Engineer: The target is an HPr family phosphocarrier protein from an unclassified Butyrivibrio: MKIIDYVITDPEGVHALPAGGLVKLAQSFSSTITAKGNGQETDVKHVFGLVGLGVKCGQTLSITFAGEDEDQAADALYRYLKDNL

The starting binder is a 124-residue nanobody: ELQLVESGGGLVQAGGSLTVSCAASGRISSLPVMGWSRQAPGKERELVAGINRDGSLIYADSVKGRFTISRDNAKNTLYLQMNSLKPEDTAMYYCAAVEKRRRGDGWILLDPYWGQGTQVTVSG

This is the structural model for those sequences.
Amino acid sequence: MKIIDYVITDPEGVHALPAGGLVKLAQSFSSTITAKGNGQETDVKHVFGLVGLGVKCGQTLSITFAGEDEDQAADALYRYLKDNL
Amino acid sequence: ELQLVESGGGLVQAGGSLTVSCAASGRISSLPVMGWSRQAPGKERELVAGINRDGSLIYADSVKGRFTISRDNAKNTLYLQMNSLKPEDTAMYYCAAVEKRRRGDGWILLDPYWGQGTQVTVSG
């Protein structure tokens, strides 16, 4: 199991285009991927769950990865977060 | 189980306006998020607009400034006002709602409920 904690830096928070890209990237891995924020959690299957967490700029998005490709998934999603959020 | 029914779609000329509505079978005021997605033929479904429980608004870049999402909690209805419509906006528009369930001392957001969609066609 891998866990990343990422502080959102985009002034608009987890908004539509980067959220959609994050979900699409997550779907390319076989690991179970769960996002947490604001006392809520969702699996990263589609964009409404992710934006529904309501994580804003300066708040932490926590992501948990569990599966055979968990290391690759964590590296990919962390890089995506740094580049886009 | 929450059910969503979209209405208000139709044929409109480019530059025109249209409002689509989504009637929910239950209370929407406590939902973590509701919103609209659309799907054009041969394309993936994309998020158009969302509204969180705290009133925060989310728009796709392609519709910012032209579309307005709103909700009427008393009528359990979500709206999307679409102005300055373009042929690229032609799609089936789907209403989505996310419920939450208690899990320990936190909440889990469930997979969204979807309506059947309402077709918006922009000619021109």

Where do they meet?

Analyst: All structures and binding effects here come from computation, not measurement. Numbering is sequential along each chain, with no antibody scheme, and residues are the binder's unless marked as the target's.

V33, L47, A96, V98 and W114 surround target F48, on a helix, while I58 lies against target A16 and V51. CDR3, the third binding loop, runs along a target strand, making backbone hydrogen bonds with target G39 and E41. Salt bridges reach target E12, E41, K45 and K56. This design is our first incumbent, the best so far, on which variants are built.

Engineer: D54 in CDR2 forms a salt bridge with target K56, and P112 in CDR3 rests on target H46. Can D54I+P112N out-bind the incumbent?

Analyst: No, it is predicted to tie, so the incumbent stays. I54 has no stable partner, and N112 only grazes target F48. Neither original contact seems indispensable, though the replacements could offset each other.

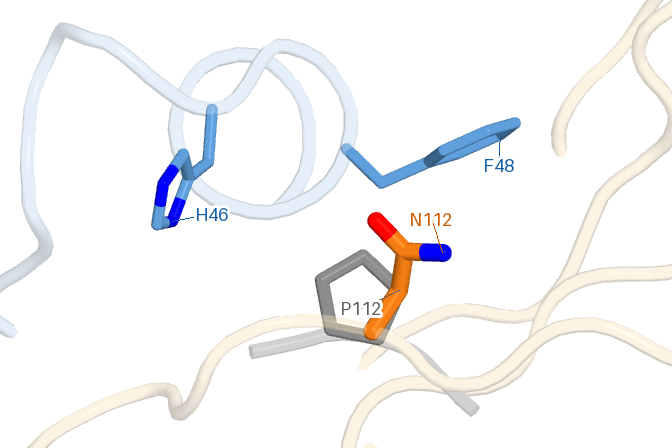
P112N is shown near target H46 and F48, with the old side chain gray, the new one orange and target residues blue. The close-ups each come from a single predicted structure, whose polar contacts are dashed; a bond that most other predictions lack is treated as absent in the text.

Engineer: In CDR3, R103 pairs with target E41 and D111 with target K45. Where does R103V+D111Y stand relative to the incumbent?

Analyst: Behind it in predicted binding. V103 makes no lasting contact, and Y111 leans on target H46. That packing probably fails to repay the lost salt bridges, whose separate costs are unknown.

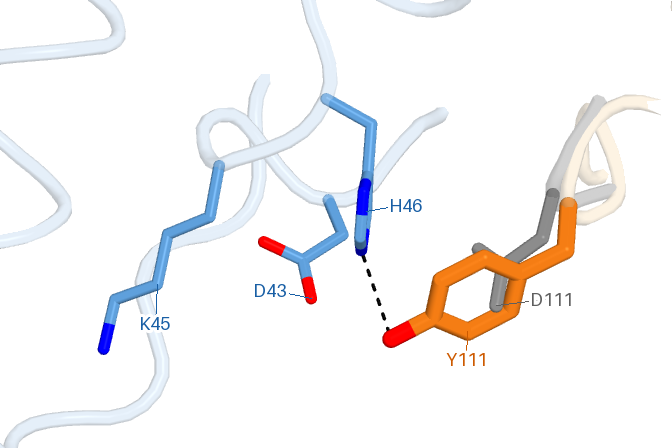
D111Y is shown with target D43, K45 and H46.

Engineer: W107 bonds through its backbone to target G39 and E41 and lies against target Q40, while P112 meets target H46. Is W107Q+P112Y harmful or helpful?

Analyst: Very harmful, by prediction. The nanobody cannot be placed reliably on the target, so there are no contacts to explain the loss.

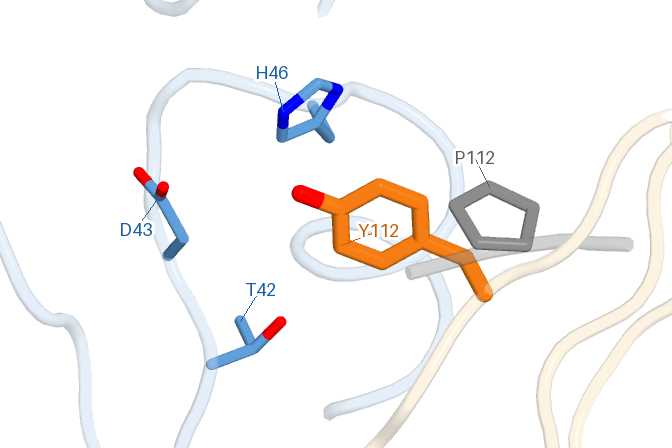
P112Y is shown with target T42, D43 and H46.

Engineer: Would W107Y alone, changing the ring beside target Q40, tighten or loosen the grip?

Analyst: Neither, the predictions suggest, and W107 stays. Tyrosine gives up the packing against target Q40 but keeps the backbone bonds to target G39 and E41. Those may matter more than ring size.

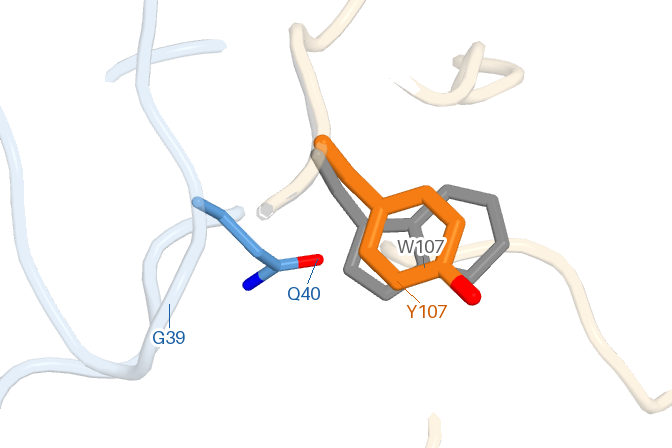
W107Y is shown with target G39 and Q40.

Engineer: V98 touches target F48. L109 sits among target Q40, T42, G52 and L53, with a backbone bond to target E41. True or false: V98E+L109F binds less tightly than the incumbent.

Analyst: True, it is predicted to bind far less tightly, and no trustworthy arrangement emerges. Burying glutamate's charge beside target F48 is a plausible cause, but this pair cannot assign blame.

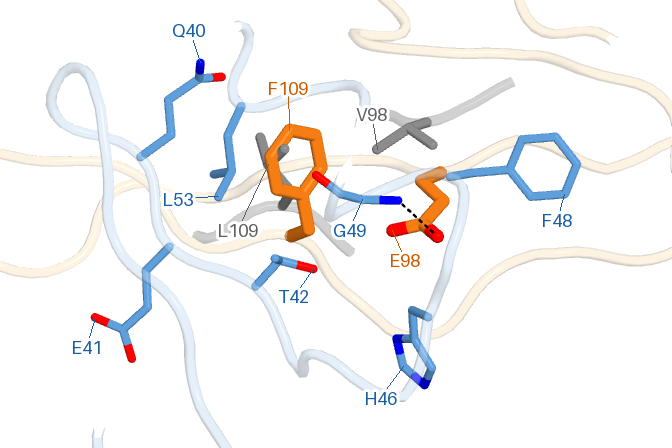
V98E+L109F is shown with target Q40, E41, T42, H46, F48, G49 and L53.

Engineer: Y59 in CDR2 brushes target A16, and L109 spans the target's strand and helix. Does Y59F+L109I tend to improve or spoil binding?

Analyst: It tends to spoil predicted binding. F59 still brushes target A16. I109 keeps the backbone bond but loses target T42, and V98 comes away from target F48. Isoleucine branches closer to the backbone than leucine and may fit less well, though Y59F could contribute.

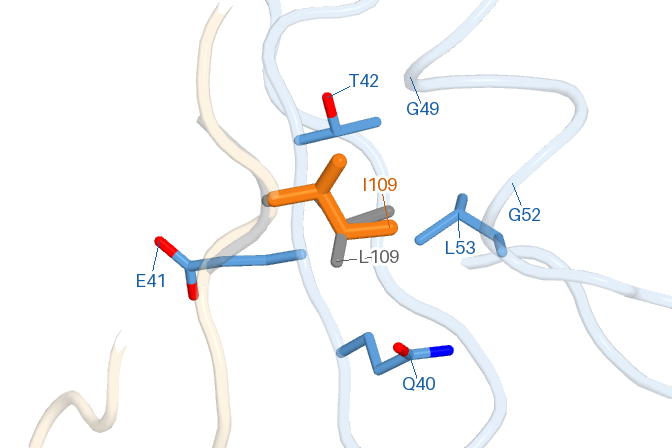
L109I is shown with target Q40, E41, T42, G49, G52 and L53.

Engineer: Back to D54, paired with target K56, and P112, against target H46. Can D54Y+P112Y out-bind the incumbent?

Analyst: No, it is predicted to fall far short. Y54 finds no steady partner. Y112 touches target H46 and hydrogen-bonds to target T42, but L109 loses target Q40 and L53, and D61 approaches the like-charged target E12. The new bulk may shift the binder out of its fit.

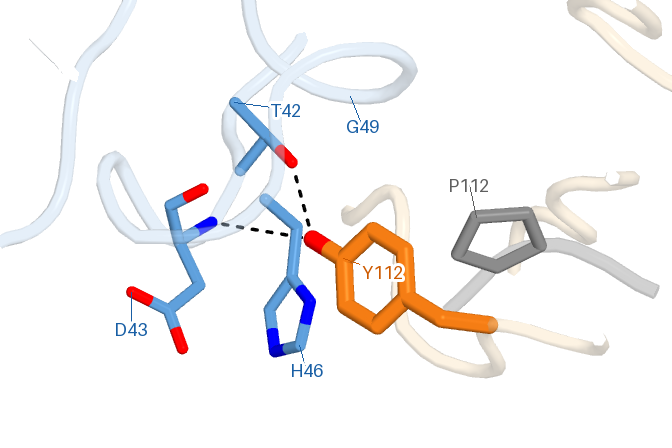
P112Y is shown with target T42, D43, H46 and G49.

Engineer: P32 in CDR1 skims target Q40 and G52, and Y59 skims target A16. Where does P32T+Y59R stand?

Analyst: Behind the incumbent, as modelled. T32 only grazes target Q40, and R59 target A16. CDR3 gains hydrogen bonds, but the salt bridge from D54 to target K56 disappears. An earlier variant ties without that bridge, so the contacts leave this loss largely unexplained.

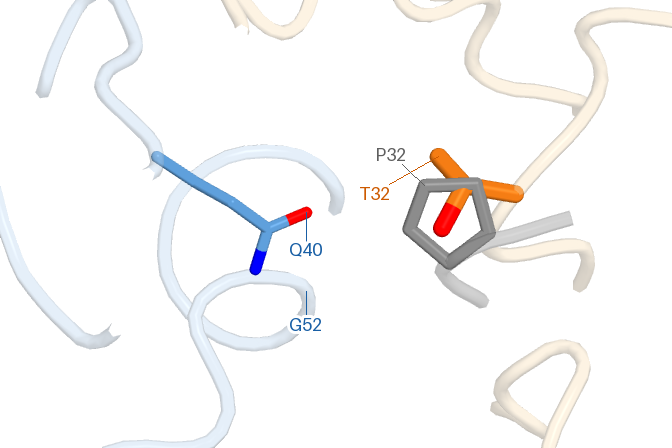
P32T is shown with target Q40 and G52.

Engineer: In CDR3, K100 just reaches target Q40, and I108 rests against target E41. Is K100R+I108V harmful or helpful?

Analyst: Helpful, by prediction, and both replacements enter the incumbent. R100 hydrogen-bonds to target Q40, while V108 keeps the contact with target E41. L109 also gains target G49, and D111 hydrogen-bonds to target H46. Arginine's longer reach and extra hydrogen-bond donors may suit the glutamine, but neither replacement can take sole credit.

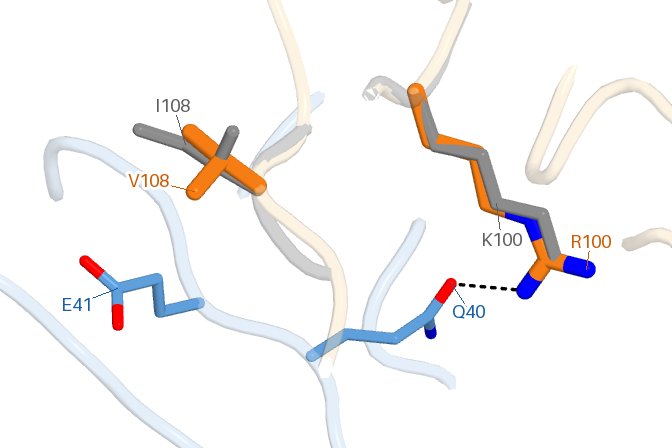
K100R+I108V is shown with target Q40 and E41.

Engineer: In this new incumbent, W107 still lies against target Q40. Would W107Y now tighten or loosen the grip?

Analyst: Neither is expected, so it is not kept. The backbone bonds again survive while the packing against target Q40 goes. Elsewhere, S56 gains a hydrogen bond to target K56, and D111 loses packing against target H46. Either aromatic residue appears to support the strand pairing.

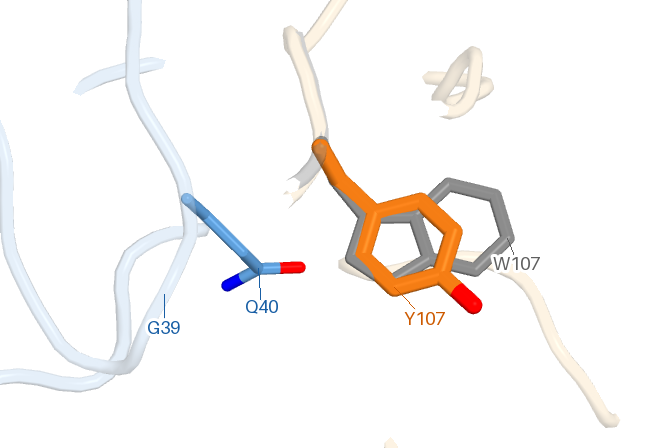
W107Y is shown beside target G39 and Q40.

Engineer: G35 in CDR1 is at the edge of contact with target F48, and P112 rests on target H46. True or false: G35Y+P112Q binds less tightly.

Analyst: True, with a large predicted loss and no dependable placement on the target. A tyrosine where glycine had no side chain may crowd target F48, although P112Q could also hurt.

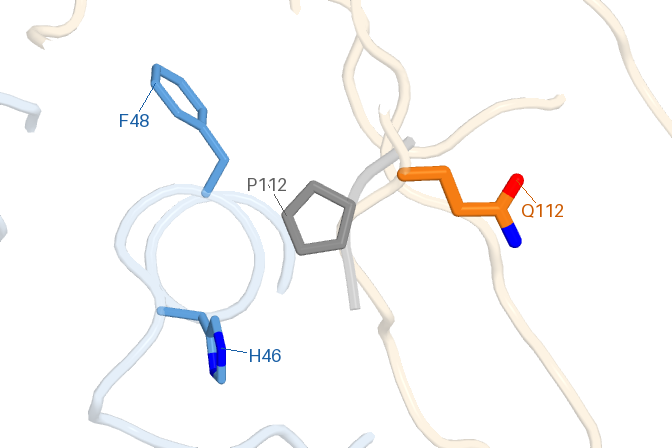
P112Q is shown with target H46 and F48.

Engineer: Does G35S alone, at that same glycine beside target F48, tend to improve or spoil binding?

Analyst: It is predicted to spoil it badly. Serine presses against target F48, while V33 and A96 lose their contact with that ring. Glycine probably leaves the hollow the ring occupies, so even a small side chain can displace it from its hydrophobic neighbours.

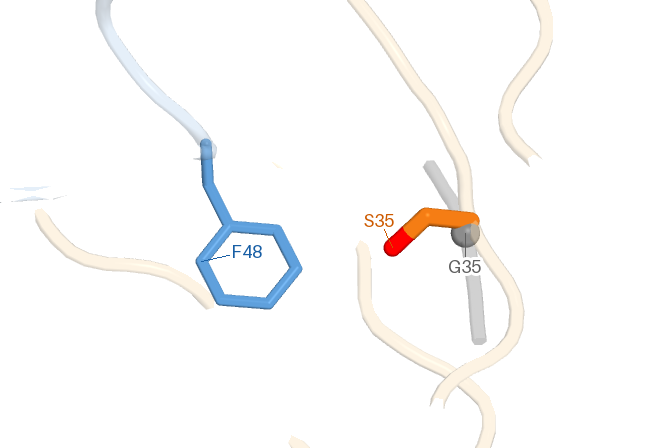
G35S is shown with target F48.

Engineer: L109 now touches target Q40, T42, G49, G52 and L53. Can L109F on its own out-bind the incumbent?

Analyst: Yes, the prediction says it can, and it is carried forward. F109 keeps those neighbours and the backbone bond to target E41, while N52 gains a hydrogen bond to the backbone of target V51. A broad ring probably covers the surface left open by the target's glycines better than leucine does. This also casts suspicion on V98E in the earlier pair, though the background differs.

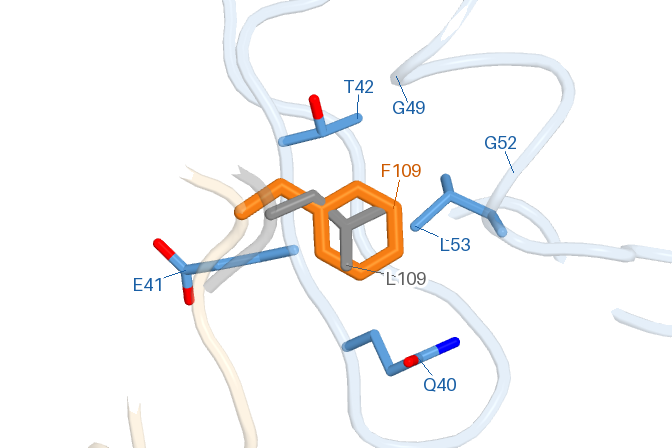
L109F is shown with target Q40, E41, T42, G49, G52 and L53.

Engineer: G106 grazes target G39, and D111 now sits near the like-charged target D43. Where does G106R+D111I stand?

Analyst: Far behind the incumbent in predicted binding. R106 still only grazes target G39, and I111 has no settled contact. Removing an apparent repulsion is not enough here, and the contacts do not explain so large a drop.

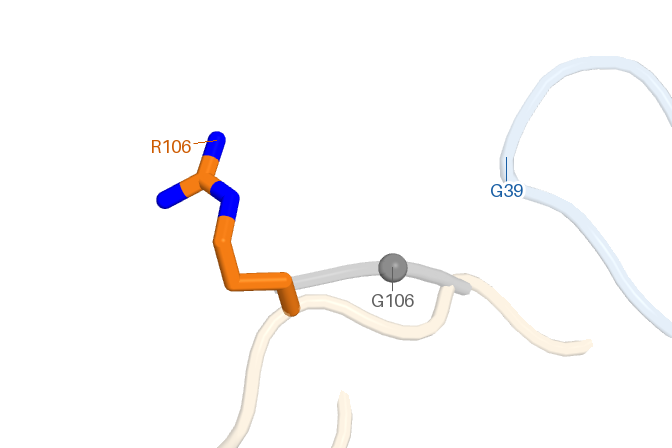
G106R is shown with target G39.

Engineer: N52 in CDR2 bonds to the backbone of target V51, and V108 touches target E41. Is N52L+V108T harmful or helpful?

Analyst: Neither; it is computed to be roughly neutral, and the incumbent stays. L52 lies against target G52, perhaps making up for the lost hydrogen bond. T108, shaped much like valine, still touches target E41.

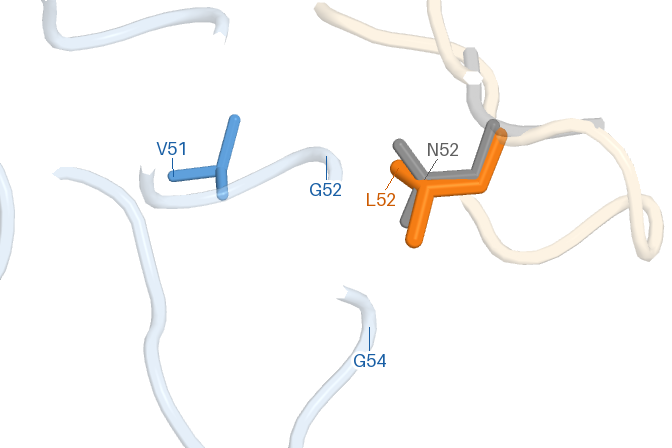
N52L is shown with target V51, G52 and G54.

Engineer: With N52 bonded to target V51 and G106 hardly meeting target G39, would N52L+G106I tighten or loosen the grip?

Analyst: Tighten it, as modelled, and this becomes the incumbent. L52 again covers target G52, while I106 spreads against target K36, G39, Q40 and E41. Long polar side chains have carbon stretches that isoleucine can lie along. That added surface is a plausible source of the gain, though no variant isolates G106I.

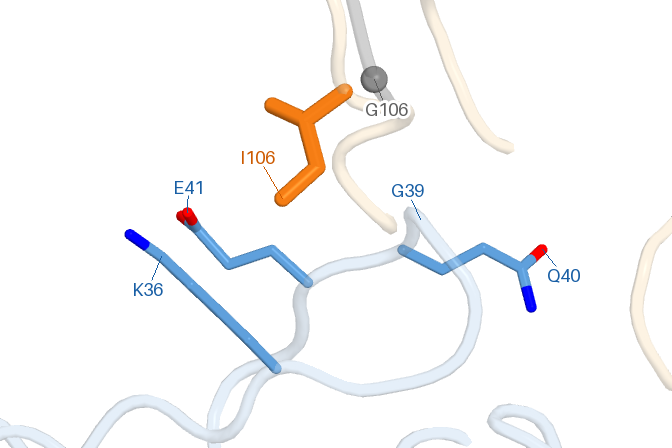
G106I is shown with target K36, G39, Q40 and E41.

Engineer: G35 borders target F48, and W107 touches target Q40 while bonding to target G39 and E41. True or false: G35V+W107K binds less tightly.

Analyst: True, it is expected to bind far less tightly, and its position on the target is uncertain. Crowding by valine would agree with the serine result, but lysine's share is unknown.

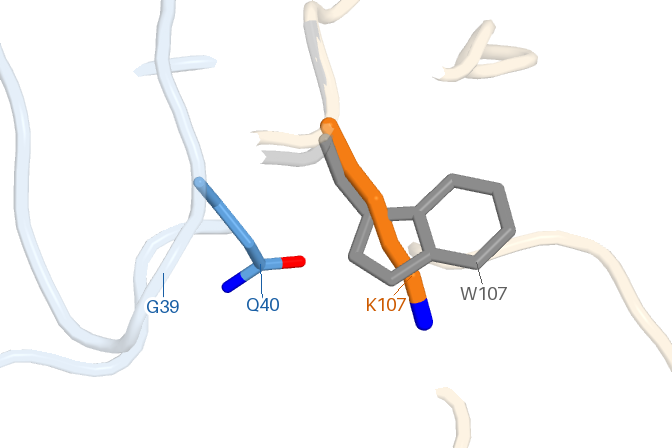
W107K is shown with target G39 and Q40.

Engineer: Again starting from G35 beside target F48 and P112 on target H46, does G35V+P112H tend to improve or spoil binding?

Analyst: It spoils predicted binding severely. H112 packs against and hydrogen-bonds to target H46, and V35 meets target F48, but L47 loses target V47 and F48. As with serine, filling position 35 seems to disrupt the surrounding packing, though H112 may contribute.

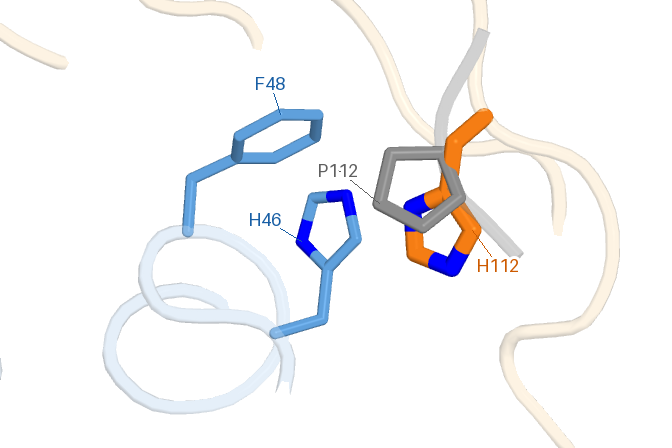
P112H is shown with target H46 and F48.

Engineer: Which design is best overall?

Analyst: The incumbent carrying N52L+K100R+G106I+I108V+L109F. It has a confidently modelled interface and is predicted to bind far better than the start. Its sequence is: ELQLVESGGGLVQAGGSLTVSCAASGRISSLPVMGWSRQAPGKERELVAGILRDGSLIYADSVKGRFTISRDNAKNTLYLQMNSLKPEDTAMYYCAAVERRRRGDIWVFLDPYWGQGTQVTVSG

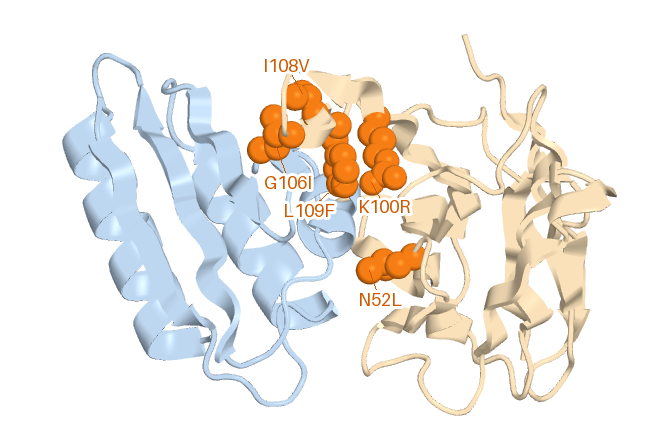
The whole final complex is shown with the target pale blue, the binder pale orange and side chains that differ from the start as orange spheres.

Engineer: What does this target want from a binder?

Analyst: The predictions favor a hydrophobic socket for target F48, lined by V33, L47, A96, V98 and W114, with glycine at 35 leaving room. Nearby, I58 covers target A16 and V51, and L52 covers target G52.

They also favor CDR3 backbone pairing with target G39 and E41, with tryptophan or tyrosine at 107. Phenylalanine at 109, spanning strand and helix, is the only gain shown by a lone replacement. Hydrophobic isoleucine at 106 and hydrogen-bonding arginine at 100 are each favored as part of a pair. In the framework, E44 and K64 complement the charges of target K24 and E12.

The predictions argue most clearly against a side chain at 35. Paired replacements also caution against charge at 98, isoleucine at 109, nonaromatic residues at 107, hydrophobic substitutes for D111 and large residues at 112. A new contact appears to help little if it disturbs the packing around target F48 or position 109.